# Substitutions in a minibinder against elongation factor 1-beta

The target is elongation factor 1-beta from Methanococcus aeolicus.

Target sequence: MGIVMVKLKVMPVSPEVNKDELSAKIKETVESMDIICRNIEVEPLAFGLYAVFPLIEMEEKEGGTEPVEEALANLDDVESVESVEVSLV

Starting binder: SAELERAVRRMFRRILKINRRRIRRRVAAQGLSPEVAEVVEWELTRPLARLMKRLKREFLAELARREQ

Predicted complex (target, then binder):
């Protein structure tokens, strides 16, 4: 029963999705679930596409990151979500 | 039931994860720059991801109707 830091990778449905608006929606969604959003980094890729990397802090518990990943994946502008790094604190 | 709904959501997420891993492995074999490889993976994954989201929505809607 500890605290974990989770780095997520969120891909938009299109390069045309506004990265600042998407980042704001991600933060809002994470925080609505009582999860601390430490920061959000946006990484440009190629052809105008980018990836968004929220760093979140949450209690280690059954189901892990599944609920927050599902919530983010349900956003209209999100194509996919995956957990790319998990660290115990 | 909430437990059955969670199981359905987990099933669709698992299917997508497995296929994304396969796509990622094949793309990695192509010698692309990391940035381009990410775009190619994104493009190749999109049709499946969108199908899974649609099927998940329909399946959950049907479960909700049957529980009434």
């Amino acid at each position: 029963m500890g605290i974990v830091m989770v780095k997520l990778k969120v891909m938009p449905v299109s390069p045309e999705v506004n990265k600042d608006e998407l980042s704001a929606k991600i933060k809002e969604t994470v925080e609505s679930m009582d999860i601390i959003c430490r920061n959000i980094e946006v990484e440009p890729l190629a052809f105008g596409l980018y990836a968004v990397f929220p760093l979140i802090e949450m209690e280690e518990k059954e189901g892990g990151t599944e609920p927050v990943e599902e919530a983010l994946a349900n956003l209209d502008d999100v194509e996919s979500v995956e957990s790319v790094e998990v660290s115990l604190v | 039931s909430a437990e059955l709904e969670r199981a359905v959501r987990r099933m669709f997420r698992r299917i997508l994860k497995i296929n994304r891993r396969r796509i990622r492995r094949r793309v990695a074999a192509q010698g692309l720059s990391p940035e381009v490889a990410e775009v190619v993976e994104w493009e190749l994954t999109r049709p499946l991801a969108r199908l899974m989201k649609r099927l998940k929505r329909e399946f959950l809607a049907e479960l909700a109707r049957r529980e009434q």

None of these binders has been made or assayed; all structures and binding effects are predictions.

## The acidic helix and the hydrophobic loops

The K56S mutant is predicted to bind about as tightly as the starting binder, which remains the template, the best design so far. K56, on binder helix 2, forms a salt bridge with target E70, whereas the short serine makes no lasting contact. On helix 1, binder R13 leaves target E66 and E70 and joins binder K17 in pairing with target E69, which may offset the loss.

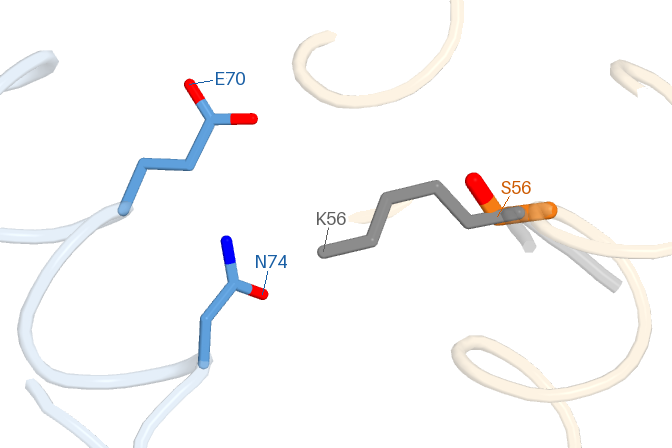
K56S beside target E70 and N74, with the old side chain in gray, the new one in orange and target residues in blue. In every panel, a dashed line is a polar contact in that particular model; a bond that most other predictions lack is treated as absent in the text.

E35G/V36Q/W42Y is predicted to bind more weakly. On helix 2, E35 and V36 rest against target L45 and F47, but their replacements only graze that loop. Y42 keeps the tryptophan's contacts with target M11 and L49 while losing its packing against V13, S14 and P15. Reduced nonpolar contact is a plausible cause, though the substitutions are not separated here.

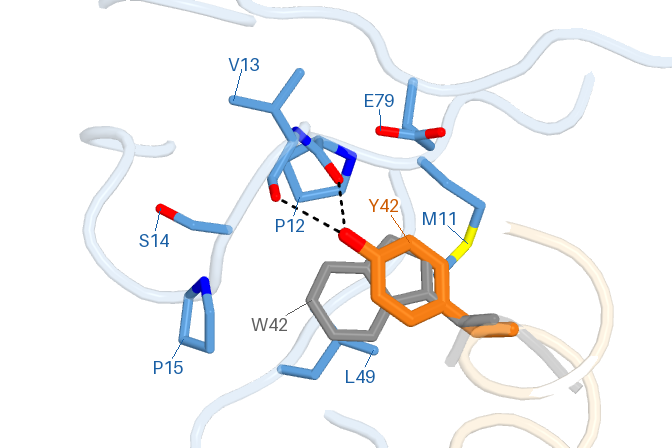
W42Y among target M11, P12, V13, S14, P15, L49 and E79.

## Charged contacts around the loops

Much weaker binding is predicted for R20Y/E35L/R50Y. In the template, binder R20 and R50 pair with target E82 and E79, and R50 also donates a hydrogen bond to the backbone of target V13. The mutant cannot be placed reliably, so its contacts are unknown. Neutral tyrosines cannot form those salt bridges, which may account for the decline.

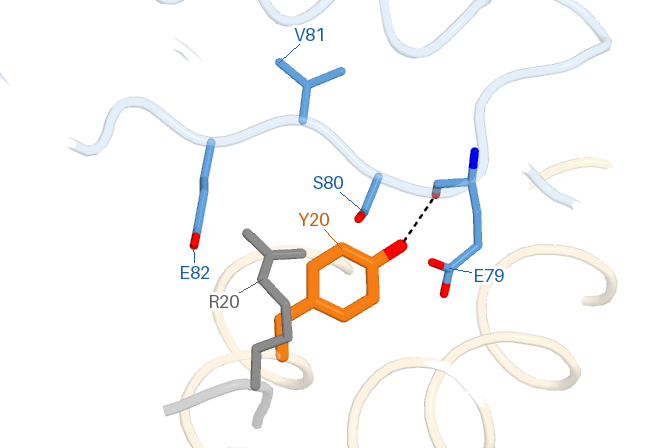
R20Y near target E79, S80, V81 and E82.

The R9N/E38D/R50Y mutant is predicted to bind more weakly. Binder D38, though shorter than glutamate, still pairs with target K9 and touches target L45. Binder N9 offers target E70 a hydrogen bond in place of a salt bridge, Y50 finds no stable partner, and W42 slips off target P15. The lost arginine contacts seem the likelier cause.

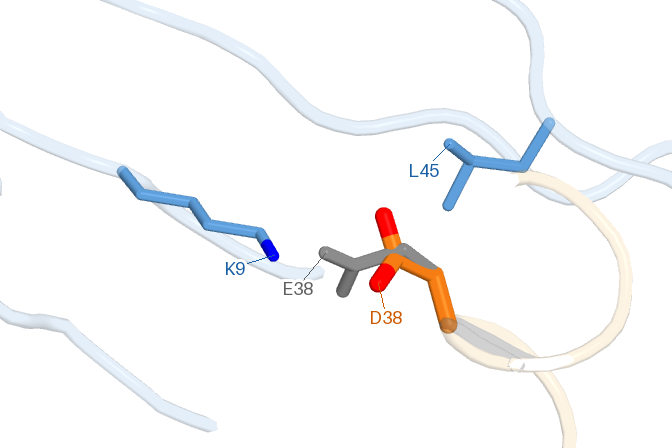
E38D with target K9 and L45.

K53F is predicted to weaken binding. Binder K53 only brushes target A73, L75 and V78, yet with phenylalanine the binder's placement becomes uncertain. A rigid ring may suit this edge less well than a flexible cation, but such light contacts do not explain the result.

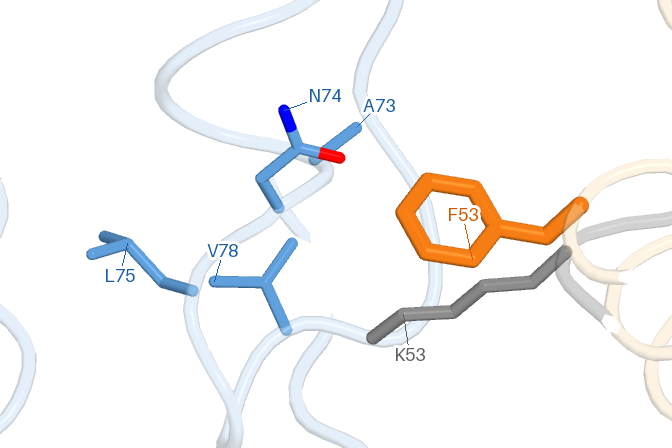
K53F beside target A73, N74, L75 and V78.

R10N is predicted to bind slightly more tightly and becomes the template. This helix 1 position gives up a salt bridge with target E66, which asparagine scarcely reaches. Elsewhere, binder R46 gains a hydrogen bond to the backbone of target V13. Exposed salt bridges compete with water and often contribute little, so this one may be cheap to lose.

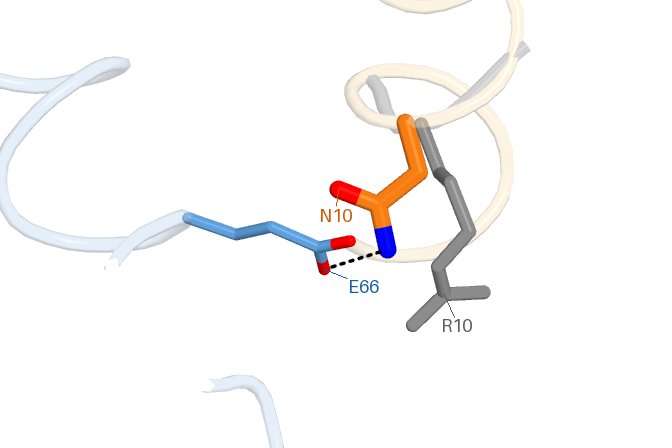
R10N next to target E66.

## Helix 2 and the surface around target M11 and L49

For E35G/V39I/K56Y, the prediction is much weaker binding. In the template, binder V39 nestles against target A46, F47 and L49, E35 lies on target L45, and K56 pairs with target E70. No dependable arrangement emerges for the mutant. The larger isoleucine might crowd the loop while the other substitutions remove support, but their shares are unresolved.

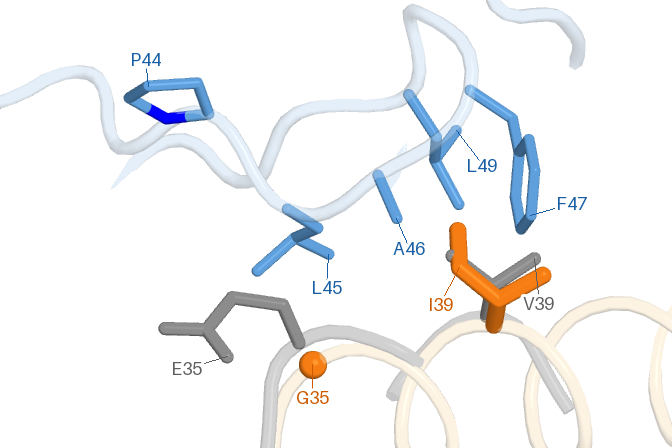
V39I and E35G against target P44, L45, A46, F47 and L49.

N10R/E35G/W42Y is predicted to bind more weakly. The restored R10 hardly reaches target E66, G35 loses the packing against target L45, and Y42 again covers less of the target's V13 to P15 loop. Target E82 also loses its salt bridge with binder R20 and lies near the like-charged binder E41. Any of these shifts could contribute.

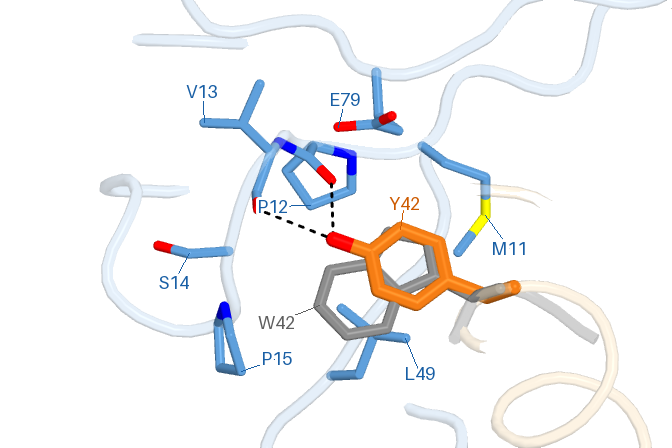
W42Y, from N10R/E35G/W42Y, with target M11 to P15, L49 and E79.

W42Y alone is also predicted to bind more weakly, which isolates a cost at this position. Tyrosine keeps the hydrogen bond to the backbone of target P12, adds one to V13 and touches E79, but it no longer packs against V13, S14 or P15. Binder R50 stops packing against target E79, and binder E41 nears target E82. The broad indole of tryptophan appears to be worth more here than an added hydrogen bond.

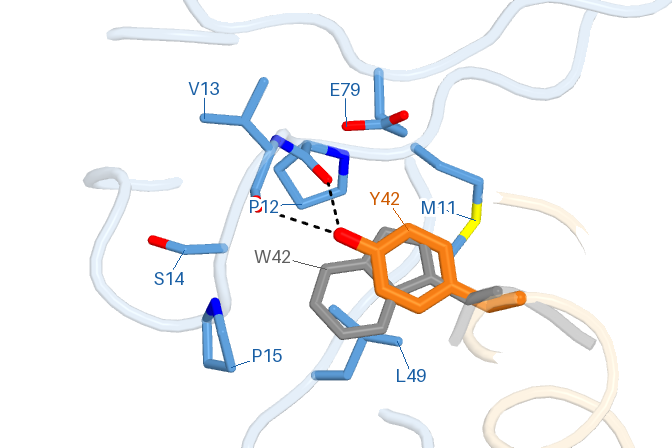
The single substitution W42Y with target M11 to P15, L49 and E79.

## The binder's free surface and the interface rim

Slightly tighter binding is predicted for L48Y/F59S, and both substitutions enter the template. Neither helix 2 position holds a contact with the target before or after, so the contacts leave this small gain unexplained.

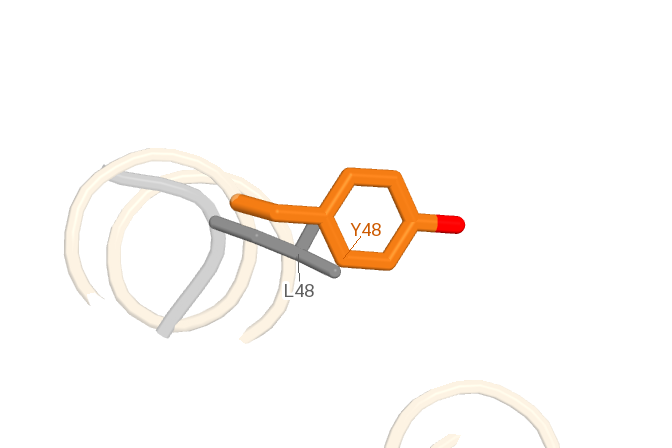
L48Y, with no target residue close enough to draw.

N10R/Q30M/S59A is predicted to bind more weakly than this new template. Binder R10 regains its salt bridge with target E66 and R9 settles against target E70, while positions 30 and 59 stay out of the interface. Binder E41 approaches target E82 and could repel it, but no clear cause stands out. An extra salt bridge does not guarantee a better design.

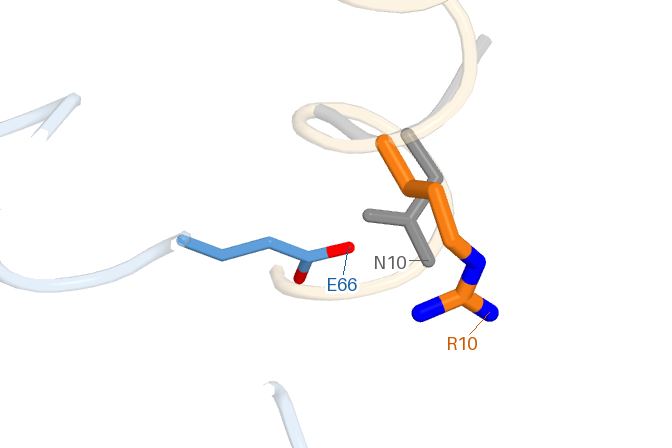
N10R, from N10R/Q30M/S59A, beside target E66.

The R13S/E38Y/R50Y mutant is predicted to bind far more weakly. Each substitution removes a charged partner: binder R13 pairs with target E66, binder E38 with target K9, and binder R50 with target E79. The mutant's position on the target is too uncertain to assign new contacts. Losing complementary charges on both helices at once is a likely explanation.

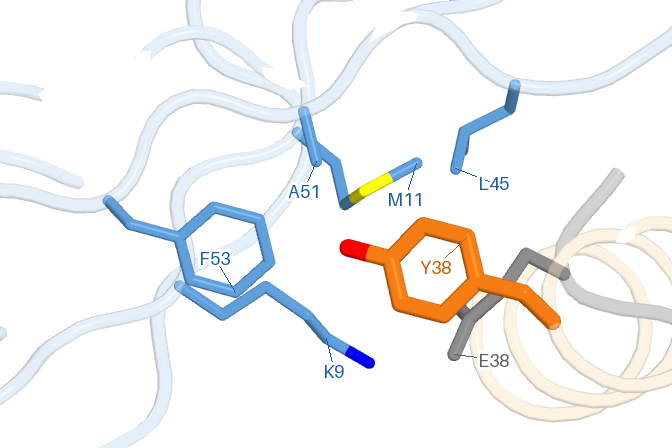
E38Y near target K9, M11, L45, A51 and F53.

V36I leaves predicted binding essentially unchanged and is not retained. Binder V36 leans on target F47, whereas isoleucine only skims target A46. Binder R9 and N10 pick up contacts with target E70 and E66, possibly in compensation, while binder E41 again nears target E82.

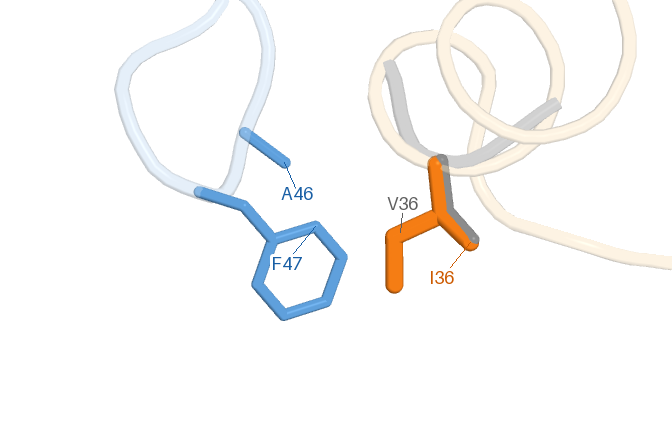
V36I with target A46 and F47.

N10R/R21E/E43L is predicted to bind a little more tightly and is carried forward. Binder R10 makes only glancing contact with target E66, and positions 21 and 43 have no lasting partner, so the contacts offer no explanation. Binder E41 lies near target E82 here too, which shows that this pairing of like charges does not rule out a gain.

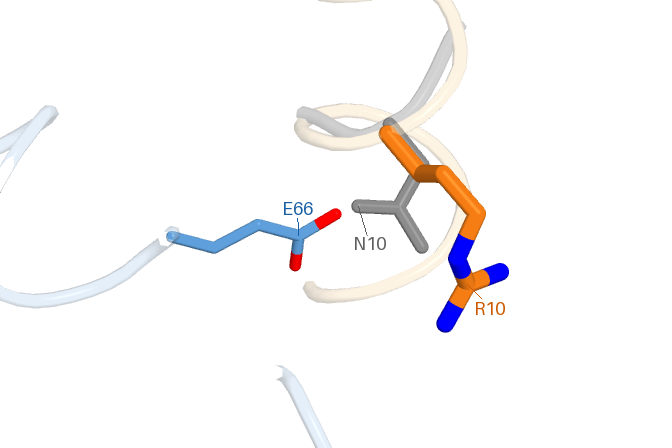
N10R, from N10R/R21E/E43L, beside target E66.

With K53Q, the binder is predicted to bind more weakly. Glutamine loses the lysine's light touch on target A73. Farther away, binder R20 disengages from target E82, although binder R13 gains a salt bridge with target E70 and W42 regains target P15. Since phenylalanine also fares worse, the charge or reach of K53 may matter more than its sparse contacts suggest.

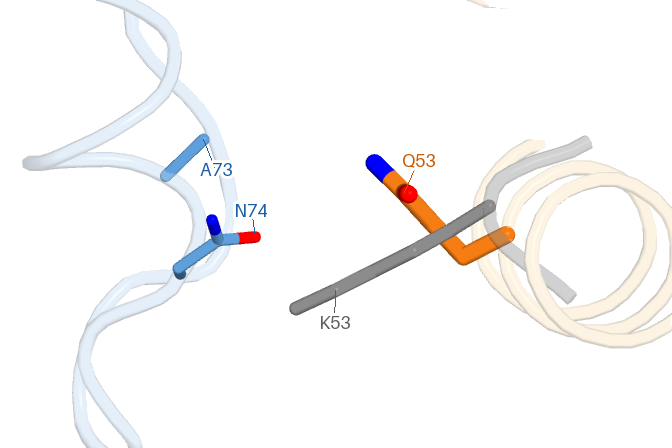
K53Q near target A73 and N74.

## The target's L45 loop and E82 strand

No appreciable change in binding is predicted for A29R/E35G/S59A, so the template stands. Binder positions 29 and 59 are outside the interface. G35 lacks the side chain that lay against target L45, while binder R50 gains packing against target E79. The E35 contact thus looks dispensable in this setting, which suggests that other substitutions drive the losses in earlier mutants containing E35G.

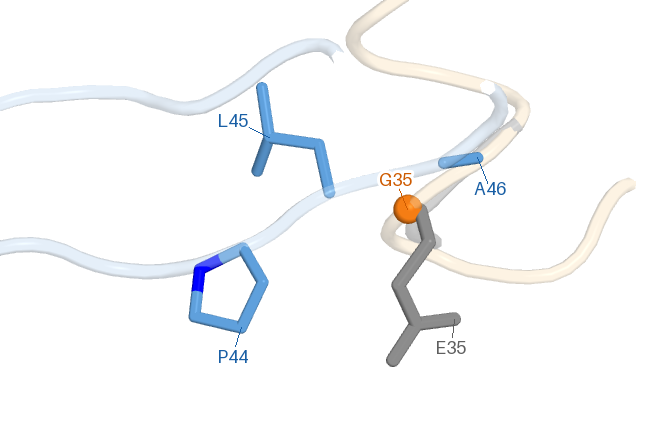
E35G, from A29R/E35G/S59A, with target P44, L45 and A46.

V40A is predicted to bind about as well as the template and is not adopted. Unlike its neighbor V39, binder residue 40 makes no sustained target contact with either side chain. Binder W42 gains packing against target P15 as binder R20 loses packing against target E82, and these shifts may cancel.

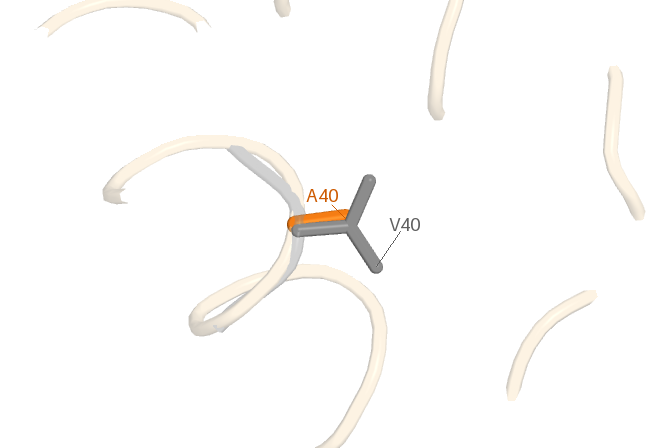
V40A, with no target residue within drawing distance.

V8A/E35G/K56Y is predicted to bind slightly more weakly. Binder position 8 stays clear of the target, G35 only grazes target L45 and A46, and Y56 gives up the salt bridge with target E70. Binder R13 and R20 also lose their salt bridges with target E66 and E82. Given that K56S is tolerated, the small decline may reflect these accumulated losses.

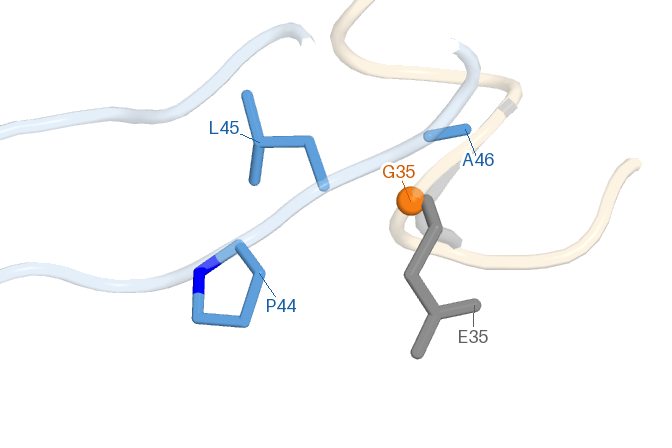
E35G, from V8A/E35G/K56Y, with target P44, L45 and A46.

L4R/T45L/M52L is predicted to bind more tightly and becomes the template. Binder positions 4 and 52 make no steady contact, and the new binder L45 just reaches target S80. Binder R20 gains a hydrogen bond to the backbone of target V81, while binder R46 loses its bond to target V13. Leucine favors helices more than threonine does and may steady helix 2, but no single substitution can be credited.

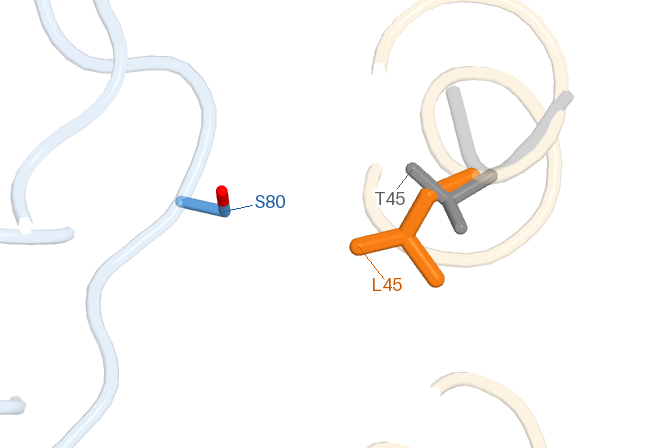
Binder substitution T45L next to target S80.

## The interface as a whole

The best design carries L4R/R21E/E43L/T45L/L48Y/M52L/F59S, with position 10 back at arginine. It is predicted to bind much more tightly than the starting binder, with moderate confidence in the modelled interface.

Final binder: SAERERAVRRMFRRILKINRERIRRRVAAQGLSPEVAEVVEWLLLRPYARLLKRLKRESLAELARREQ

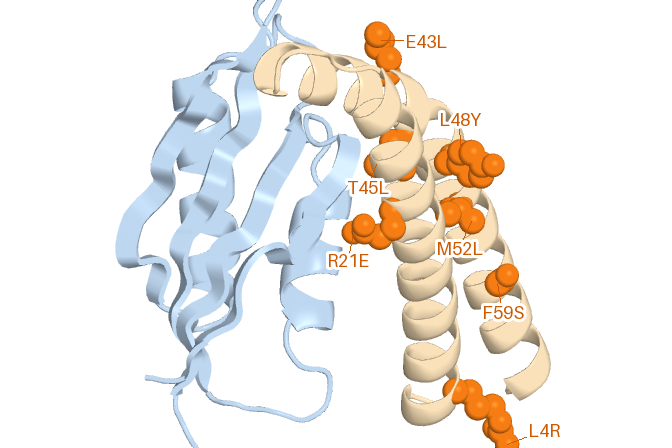
The final complex, with the target in pale blue, the binder in pale orange and side chains that differ from the start as orange spheres.

The predictions favor a nonpolar center on helix 2 flanked by complementary charges. Binder position 42 is best served by tryptophan, which spans target M11, V13, S14, P15 and L49 and hydrogen bonds to the P12 backbone. Binder V39 fits against target A46, F47 and L49, and an acidic residue at 38 pairs with target K9, although neither position is varied alone. Positions 35 and 36 appear more forgiving.

The target's glutamates favor long, basic side chains: binder R9 and R13 face E66, E69 and E70, binder R20 and R24 face E82, and binder R46 and R50 face E79. Lysine is preferred at binder position 53, whereas the salt bridges from positions 10 and 56 can each be spared.

The predictions argue against tyrosine at 42, phenylalanine or glutamine at 53, and replacing several charged contacts at once. Every mutant containing R50Y fares worse, though always in company with other substitutions. All the retained substitutions lie at positions with little or no target contact, so the favored course is to preserve the central contacts and vary the helices around them.